The target is a DUF3303 domain-containing protein.

Target sequence: MLHMVMLNHTSDNCPGVSIPIRDRVLTMFNTLEEVLSKHSCSLVGSWINKSSHVSFFLVEGPDAHAVDSLIVDFGLAVWNHAVIYPVMEFEQAVTGLPTG

Starting binder, a nanobody numbered sequentially along its chain: QVQLQESGGGLVQSGGSLRLSCAASRNIDISAPMGWYRQAPGNQRELVASINMFGKTYYVDSVKGRFTISRDIAENTVYLQMNSLNPEDTAVYYCKGYWREDGSLTAYWGKGTQVTVSS

Modelled complex:
């Protein structure tokens, strides 16, 4: 099931300006697939809006609790406020509509 | 858009070896981790091995010591050397990688290659 994770941090907690936060990001990338697999999750993609300090992670996972545990295990909750949205592809949503 | 093409699958006897290749249509030296996954009938796709952009490798316990992931950056290719194969290794093997584009990171999957290990 797809989940869109929205992460928001303050400007002084940004990897661009904070060495400890940058080190956390590098650690996450060093162990990305291992930690994803541990939580039965897969990363589909990510996007960043630099000016708002917001990032989006599209995650395939069994449920929102697995995705939440993944975010905590990555250490992302230490420097971000996180919101998890269950999502579906638009074509999947319209396929369930009546065709009569 | 990135295309991943697996090759090297096939039928092999137990105890045998195969080398899988995954050719990428774009340069892999700027990618996040690449990896090999497998899916046996009736099972979920599972991680087998990965290599990150710094060259660090990870293996699931069931393949440690038997499988080796490697890459050739100049050829944009990732390999999986599979030794001491047993029937439990029978699966479709998929390559996965990530590519960056203008503030995004996107995962791409190959179409898969069948590996069948006979007893």
């Amino acid at each position: 099931m797809l989940h869109m994770v929205m992460l928001n941090h303050t400007s002084d907690n940004c990897p661009g300006v904070s060495i400890p936060i940058r080190d956390r990001v590098l650690t996450m990338f060093n162990t990305l697939e291992e930690v994803l697999s541990k939580h039965s999750c897969s990363l589909v993609g990510s996007w960043i809006n630099k000016s708002s300090h917001v990032s989006f992670f599209l995650v395939e996972g069994p449920d929102a609790h697995a995705v939440d545990s993944l975010i905590v295990d990555f250490g992302l909750a230490v420097w971000n406020h996180a919101v998890i949205y269950p999502v579906m592809e638009f074509e999947q949503a319209v396929t369930g509509l009546p065709t009569g | 858009q990135v295309q991943l093409q697996e090759s090297g699958g096939g039928l092999v006897q137990s105890g045998g070896s195969l080398r899988l290749s995954c050719a990428a249509s774009r340069n892999i030296d700027i990618s996040a981790p690449m990896g090999w996954y497998r899916q046996a009938p009736g099972n979920q796709r599972e991680l087998v091995a990965s290599i990150n952009m710094f060259g660090k490798t990870y293996y699931v316990d069931s393949v440690k010591g038997r499988f080796t992931i490697s890459r050739d950056i100049a050829e944009n290719t990732v390999y999986l050397q599979m030794n001491s194969l047993n029937p439990e290794d029978t699966a479709v093997y998929y390559c996965k990688g990530y590519w960056r584009e203008d503030g995004s990171l996107t995962a791409y999957w190959g179409k898969g290659t069948q590996v069948t290990v006979s007893s």

All structures and binding outcomes here are computed predictions, untested by experiment.

## Variant 1: position 98

The starting design, which serves as the current lead, receives histidine in place of Tyr98. This CDR3 tyrosine rests against target Leu32, Glu33 and Leu43 and hydrogen-bonds to Glu33. Binding is predicted to be greatly weakened, and the change is dropped. No reliable binding position emerges, perhaps because the smaller, more polar ring cannot fill the space between the target's helix and strand.

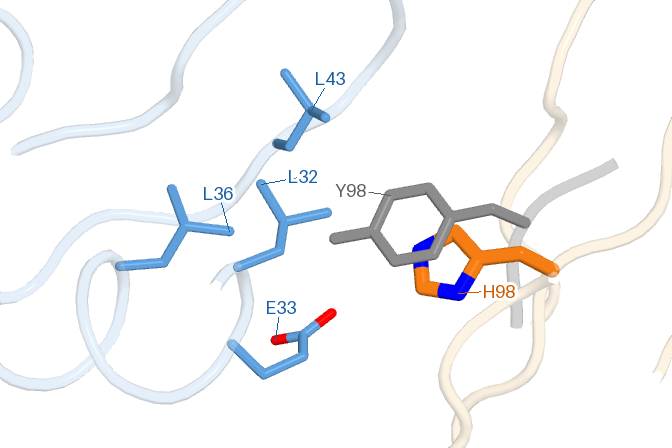
Histidine in place of Tyr98 near target Leu32, Glu33 and Leu43, with the old side chain gray, the new one orange and target residues blue. Only one of the repeated predictions is pictured each time, with dashes for its possible hydrogen bonds; only those that persist from model to model count as bonds in the text.

## Variant 2: position 104

Tyrosine goes in place of Ser104, a CDR3 residue lying against target Trp47. Predicted affinity falls sharply, so serine stays. The variant cannot be placed with confidence. Its neighboring residues pair with the backbone of a target strand in the current lead, and a bulky ring may obstruct that close approach.

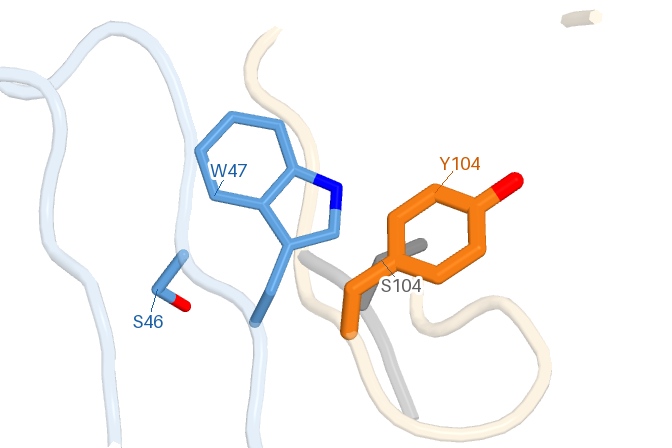
Tyrosine in place of Ser104, beside target Ser46 and Trp47.

## Variant 3: position 103

Aspartate goes in place of Gly103 in CDR3, whose backbone hydrogen-bonds to that of target Ile48. The model indicates improved binding, and this variant becomes the current lead. Asp103 keeps the backbone bond, packs against target Ile48 and Lys50, and forms a salt bridge with the lysine. The gain probably comes from adding a complementary charge while preserving the strand pairing.

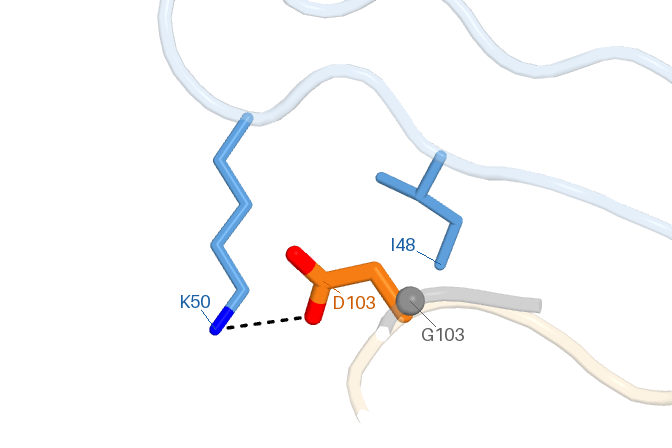
Aspartate in place of Gly103, beside target Ile48 and Lys50.

## Variant 4: positions 50 and 98

The binder is altered by tryptophan in place of Ser50, in CDR2, and threonine in place of Tyr98. Both original residues touch target Glu33. The predicted grip is greatly loosened, and neither change is kept. No dependable complex results. Tryptophan may crowd the helix while threonine leaves a gap, but their effects cannot be separated.

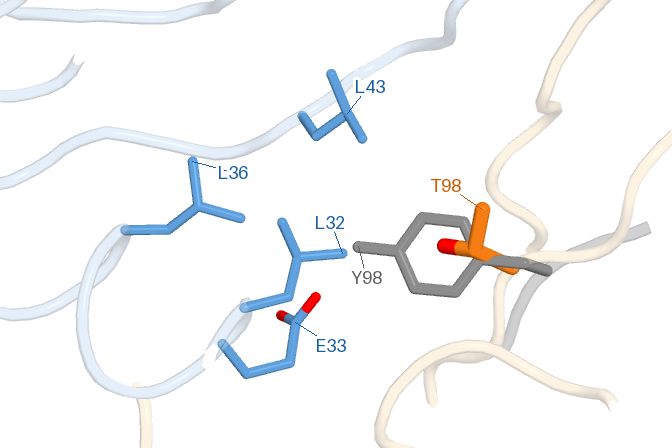
Threonine in place of Tyr98, overlaid on the earlier design's pose near target Leu32, Glu33 and Leu43.

## Variant 5: positions 58 and 105

This variant has phenylalanine in place of Tyr58, which meets target Glu34 from CDR2, and arginine in place of Leu105, which touches target Phe29 and pairs with the backbone of target Ser46. The computed outcome is a large loss, and the current lead stands. The bound arrangement is uncertain. A charge beside Phe29 is a plausible cause, although the missing tyrosine hydroxyl could also matter.

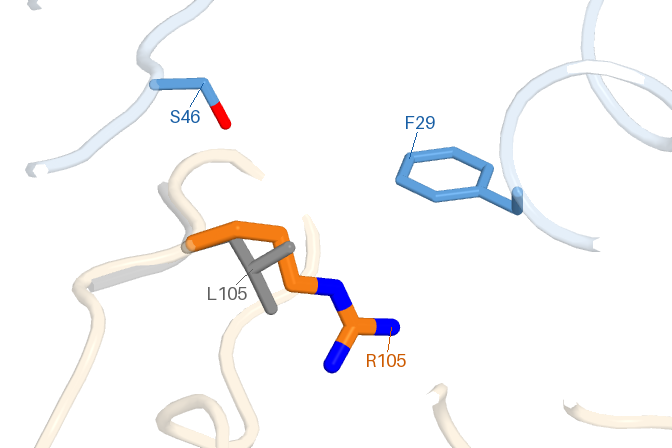
Arginine in place of Leu105, beside target Phe29 and Ser46.

## Variant 6: positions 54 and 101

Serine goes in place of Phe54, which leans on target Asn30 from CDR2, and glycine in place of Glu101, a CDR3 residue without a lasting target contact. The prediction is improved binding, and both changes enter the current lead. Neither new residue touches the target consistently, so the contacts do not explain the gain or show which change supplies it.

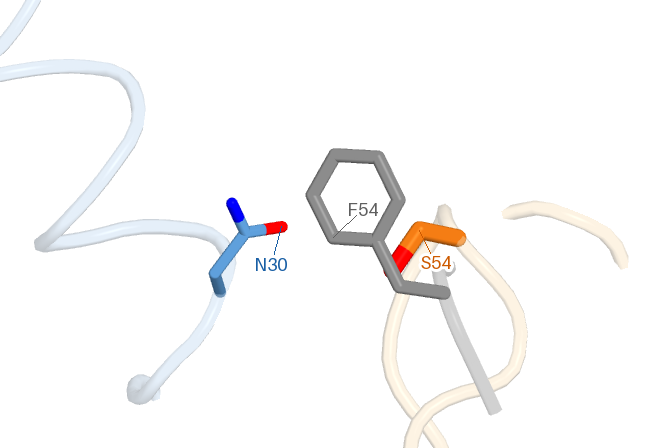
Serine in place of Phe54, beside target Asn30.

## Variant 7: position 52

Serine goes in place of Asn52, a CDR2 residue that sits against target Asn30 and hydrogen-bonds to its backbone. Predicted affinity is roughly maintained, and the current lead keeps asparagine. Ser52 also touches and hydrogen-bonds to Asn30, while new hydrogen bonds link binder Ser54 to Asn30 and binder Lys96 to the backbone of target Leu43. One polar network apparently substitutes for another of similar worth.

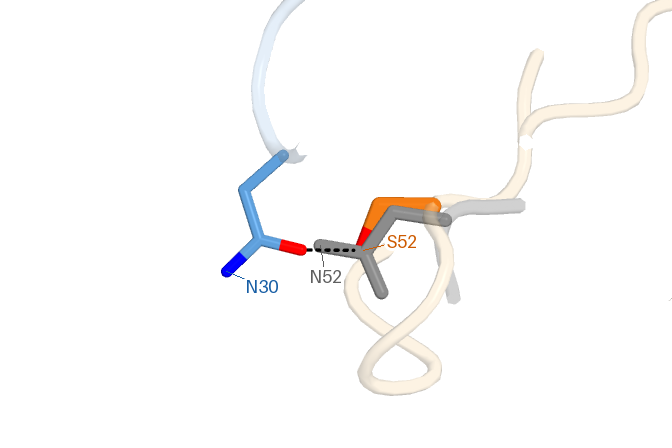
Serine in place of Asn52, beside target Asn30.

## Variant 8: position 33

In CDR1, serine goes in place of Pro33, which contacts target Leu32. The model returns impaired binding, so proline is retained. Ser33 only grazes target Glu33, and binder Asn52 and Lys96 lose their packing against target Asn30 and Glu33, respectively. The rigid, nonpolar proline may both cover the leucine and hold nearby contacts in position.

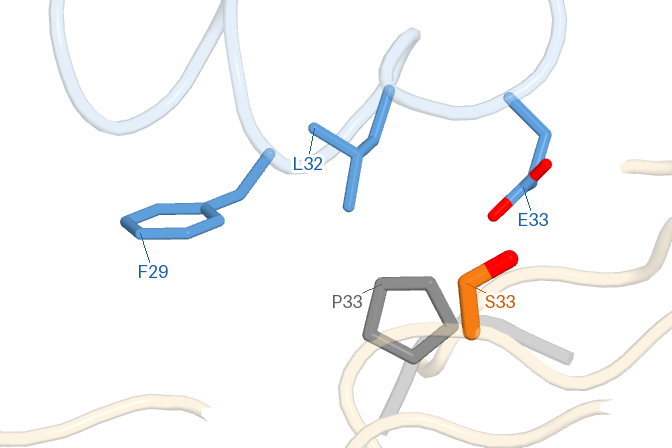
Serine in place of Pro33, near target Phe29, Leu32 and Glu33.

## Variant 9: positions 98 and 104

The binder takes arginine in place of Tyr98 and asparagine in place of Ser104, altering its contacts around target Glu33 and Trp47, respectively. Its modelled grip is much loosened, and the pair is discarded. No convincing pose is found. Arginine could in principle pair with Glu33, but opposite charge appears insufficient in this combination.

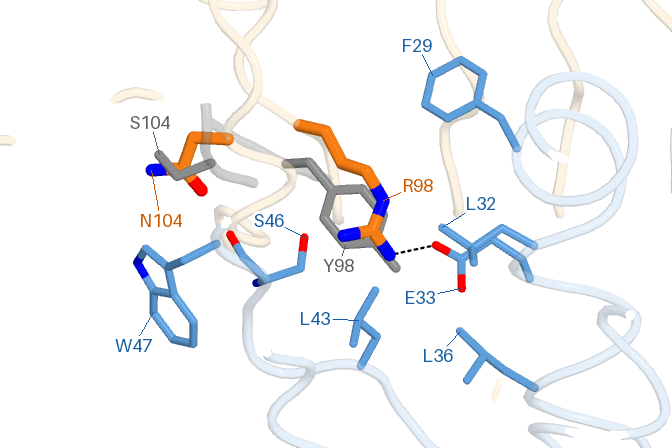
Arginine in place of Tyr98 and asparagine in place of Ser104, near target Leu32, Glu33, Leu43 and Trp47.

## Variant 10: positions 98 and 105

Arginine in place of Tyr98, a partner of target Glu33, now accompanies glutamine in place of Leu105, whose backbone bonds to that of target Ser46. The predicted result is a heavy loss against the current lead, which remains. The binder's placement is unresolved. Both changes trade hydrophobic surface for polar groups, and either could be responsible.

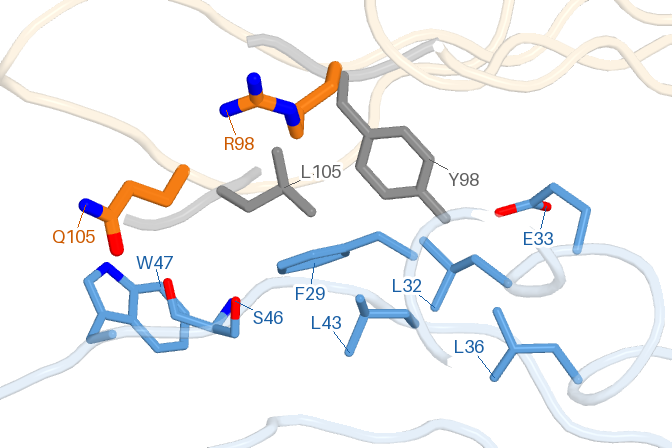
Glutamine in place of Leu105 and arginine in place of Tyr98, overlaid on the earlier design's pose near target Phe29, Glu33, Leu43 and Ser46.

## Variant 11: positions 98 and 104

Methionine goes in place of Tyr98, next to target Leu32, Glu33 and Leu43, and leucine in place of Ser104, next to target Trp47. Binding is predicted to be severely weakened, and both are set aside. There is no trustworthy pose to inspect. Methionine lacks the ring and hydroxyl, and leucine may be too bulky beside the strand.

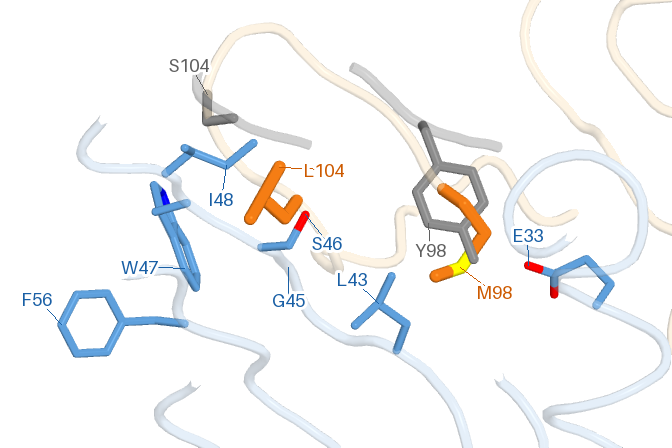
Methionine in place of Tyr98 and leucine in place of Ser104, overlaid on the earlier design's pose near target Glu33, Leu43 and Trp47.

## Variant 12: positions 52 and 53

This variant combines serine in place of Asn52, which bonds to target Asn30, with phenylalanine in place of Met53, which only brushes target Phe29 and Asn30. Expected affinity stays about level, and neither change is adopted. Phe53 packs against both target residues, and binder Ser52 and Ser54 hydrogen-bond to Asn30. Since Ser52 alone is also neutral, the extra aromatic contact seems to add little.

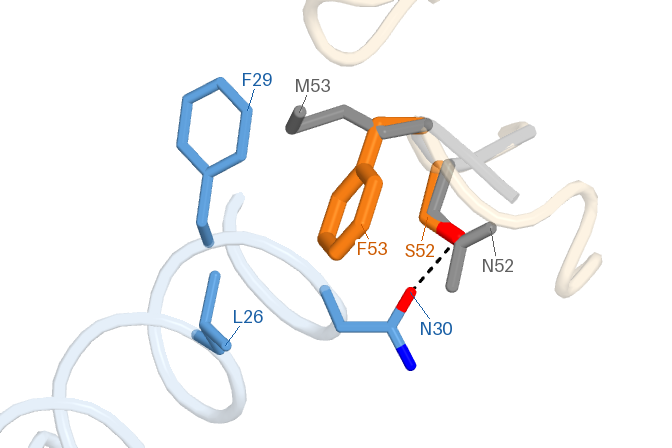
Serine in place of Asn52 and phenylalanine in place of Met53, near target Leu26, Phe29 and Asn30.

## Variant 13: positions 56 and 106

Arginine goes in place of Lys56, a CDR2 residue with no persistent target contact, and isoleucine in place of Thr106, which skims target Val44, Gly45 and Trp47 from CDR3. The model gives improved binding, making this the current lead. Arg56 forms a salt bridge with target Glu34, and Ile106 settles against Trp47. The charge pairing, the nonpolar cover for the indole ring, or both may account for the gain.

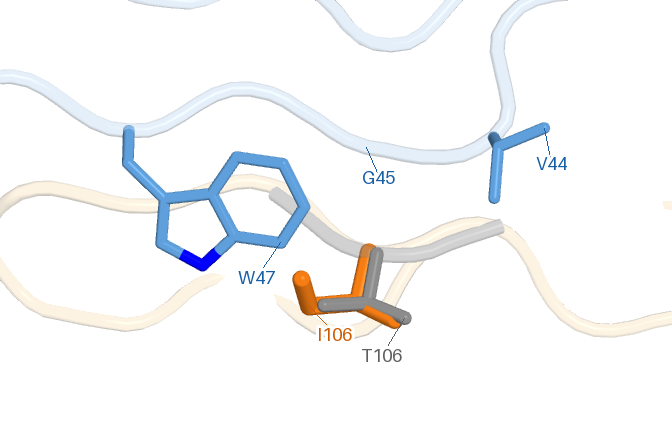
Isoleucine in place of Thr106, beside target Val44, Gly45 and Trp47.

## Variant 14: position 98

The updated lead receives histidine in place of Tyr98, which still contacts target Leu32, Glu33 and Leu43. Its predicted grip is greatly loosened, so tyrosine stays. His98 keeps a hydrogen bond to Glu33 but loses the packing. This suggests that much of the tyrosine's value lies in the fit of its ring.

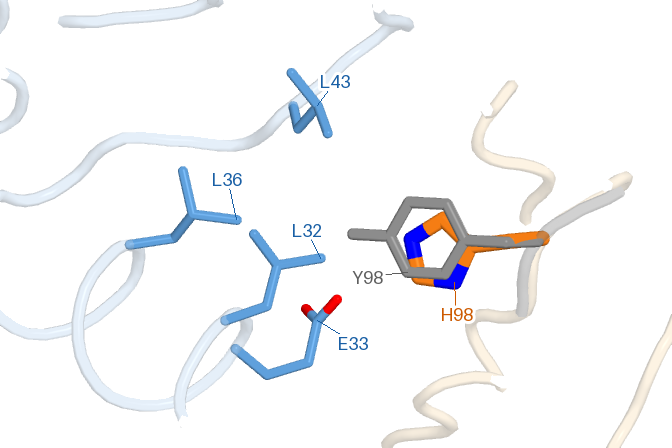
Histidine in place of Tyr98, near target Leu32, Glu33, Leu36 and Leu43.

## Variant 15: position 98

Aspartate goes in place of Tyr98, facing the same target leucines and Glu33. The computed outcome is a large loss, and the change is rejected. No well-defined complex is obtained. Aspartate is probably too short to reach the leucines, and its charge may repel the glutamate.

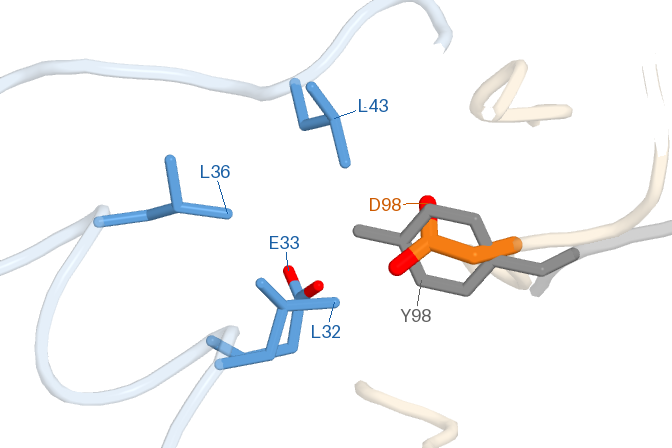
Aspartate in place of Tyr98, overlaid on the earlier design's pose near target Leu32, Glu33 and Leu43.

## Variant 16: positions 53 and 98

Phenylalanine in place of Met53, which now rests on target Phe29, joins histidine in place of Tyr98, beside target Leu32, Glu33 and Leu43. Predicted binding is far weaker, leaving the current lead unchanged. Phe53 makes only glancing contact with target Asn30, as does His98 with Leu32 and Glu33, and binder Leu105 leaves Phe29. Histidine alone is similarly costly and probably suffices to explain the loss.

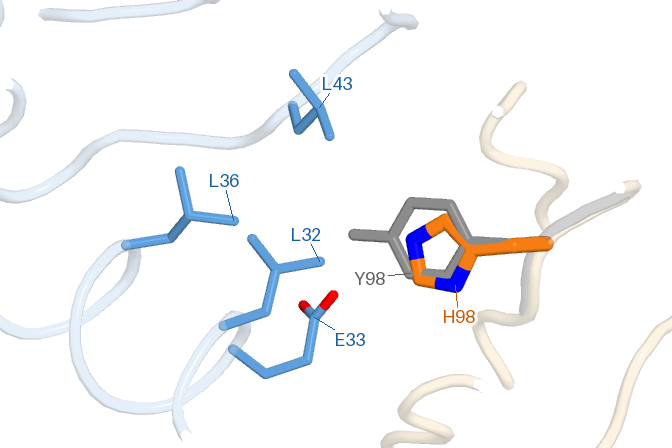
Histidine in place of Tyr98, with target Leu32, Glu33, Leu36 and Leu43.

## Variant 17: positions 52 and 98

Serine goes in place of Asn52 and histidine in place of Tyr98, replacing hydrogen-bond partners of target Asn30 and Glu33. Predicted affinity decreases, and the pair is not kept. Binder Ser52 and Ser54 bond to Asn30, while His98 scarcely reaches target Leu32 and Glu33. The loss is milder than with histidine alone, so the serine network may partly compensate.

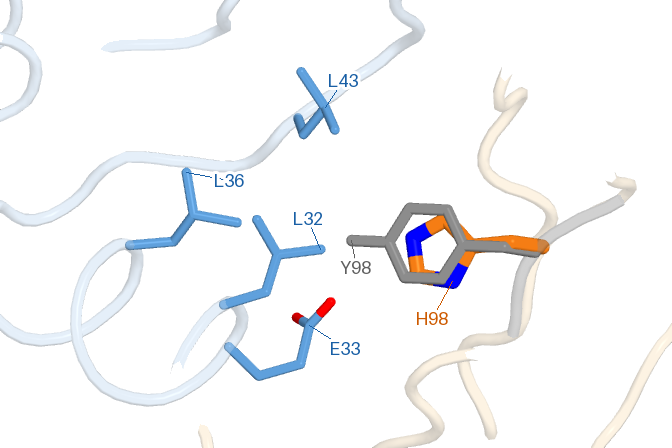
Histidine in place of Tyr98, alongside target Leu32, Glu33 and Leu43.

## Variant 18: positions 33 and 105

Leucine goes in place of Pro33, now touching target Phe29 and Leu32, and glutamate in place of Leu105, which meets target Phe29 and Ser46. The model reports severely impaired binding, and both changes are dropped. The pose cannot be assigned reliably. Losing proline's rigidity or bringing a charge to this nonpolar patch could each be to blame.

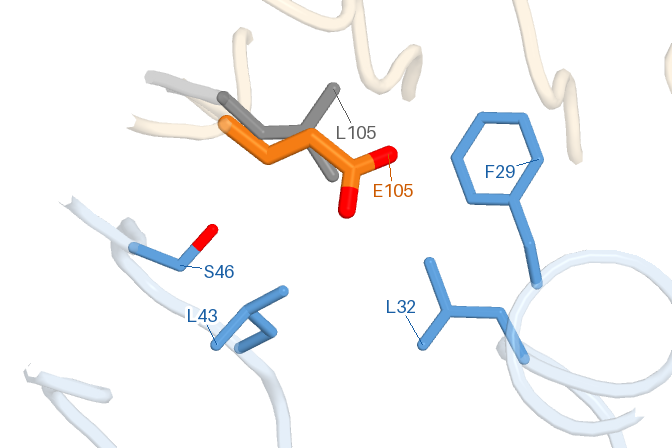
Glutamate in place of Leu105, overlaid on the earlier design's pose near target Phe29, Leu32, Leu43 and Ser46.

## Variant 19: positions 50 and 58

The binder is altered by tyrosine in place of Ser50 and tryptophan in place of Tyr58, whose original side chains lie against target Glu33 and Glu34, respectively. Its computed grip is loosened, and the current lead is retained. Tyr50 touches both glutamates and hydrogen-bonds to Glu34 and the backbone of target Asn30, while Trp58 stays against Glu34. These richer contacts do not explain the loss, although crowding is possible.

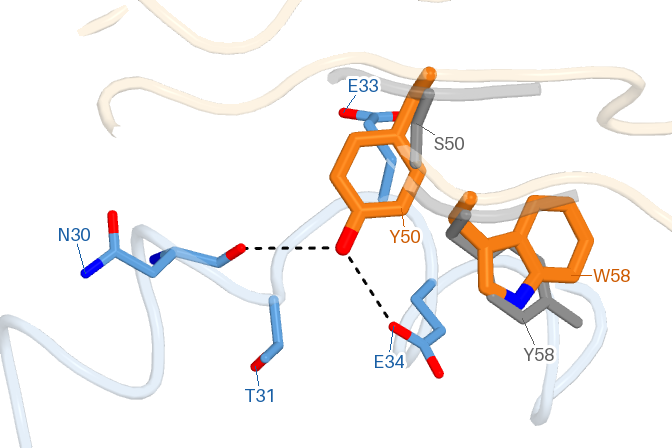
Tyrosine in place of Ser50 and tryptophan in place of Tyr58, near target Asn30, Glu33 and Glu34.

## The final design

The best design carries serine in place of Phe54, arginine in place of Lys56, glycine in place of Glu101, aspartate in place of Gly103 and isoleucine in place of Thr106. It is predicted to bind far better than the start, with moderate confidence in the modelled interface.

Final sequence: QVQLQESGGGLVQSGGSLRLSCAASRNIDISAPMGWYRQAPGNQRELVASINMSGRTYYVDSVKGRFTISRDIAENTVYLQMNSLNPEDTAVYYCKGYWRGDDSLIAYWGKGTQVTVSS

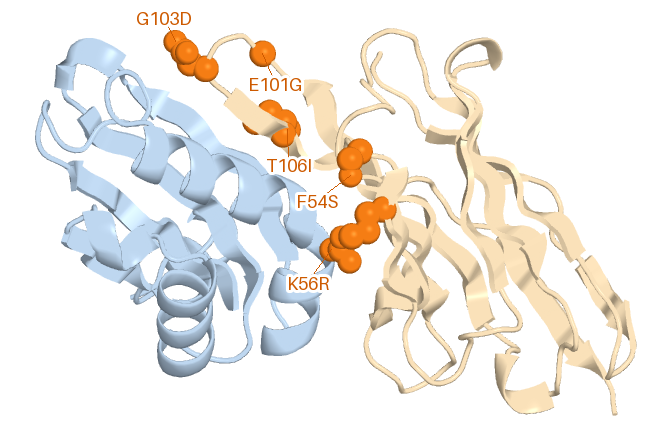
The final complex, with the target pale blue, the binder pale orange and side chains that differ from the start as orange spheres.

## What the predictions favor

The predictions favor a binder that spans the target's helix and neighboring strand. The clearest preference is for binder Tyr98, whose ring covers target Leu32 and Leu43 while its hydroxyl can engage Glu33. Every variant replacing it fares worse. Binder Tyr37 and Lys96 also bond to that glutamate, though neither is varied. Binder Pro33 and Leu105 give nonpolar cover around target Phe29 and Leu32, with the evidence for Leu105 coming only from paired changes.

Along the strand, binder positions 103, 105 and 107 supply backbone hydrogen bonds, while a small serine at 104 and a nonpolar isoleucine at 106 meet target Trp47. Complementary charges complete the interface: binder Asp103 with target Lys50, and binder Arg56 with target Glu34, although Arg56 and Ile106 are tested only together. Binder position 52 accepts either asparagine or serine.

The predictions argue against replacing the binder's Tyr98 or Pro33 and against bulk at 104. More tentatively, they disfavor polar or charged side chains at 105 and large rings at 50, even when such a ring adds contacts.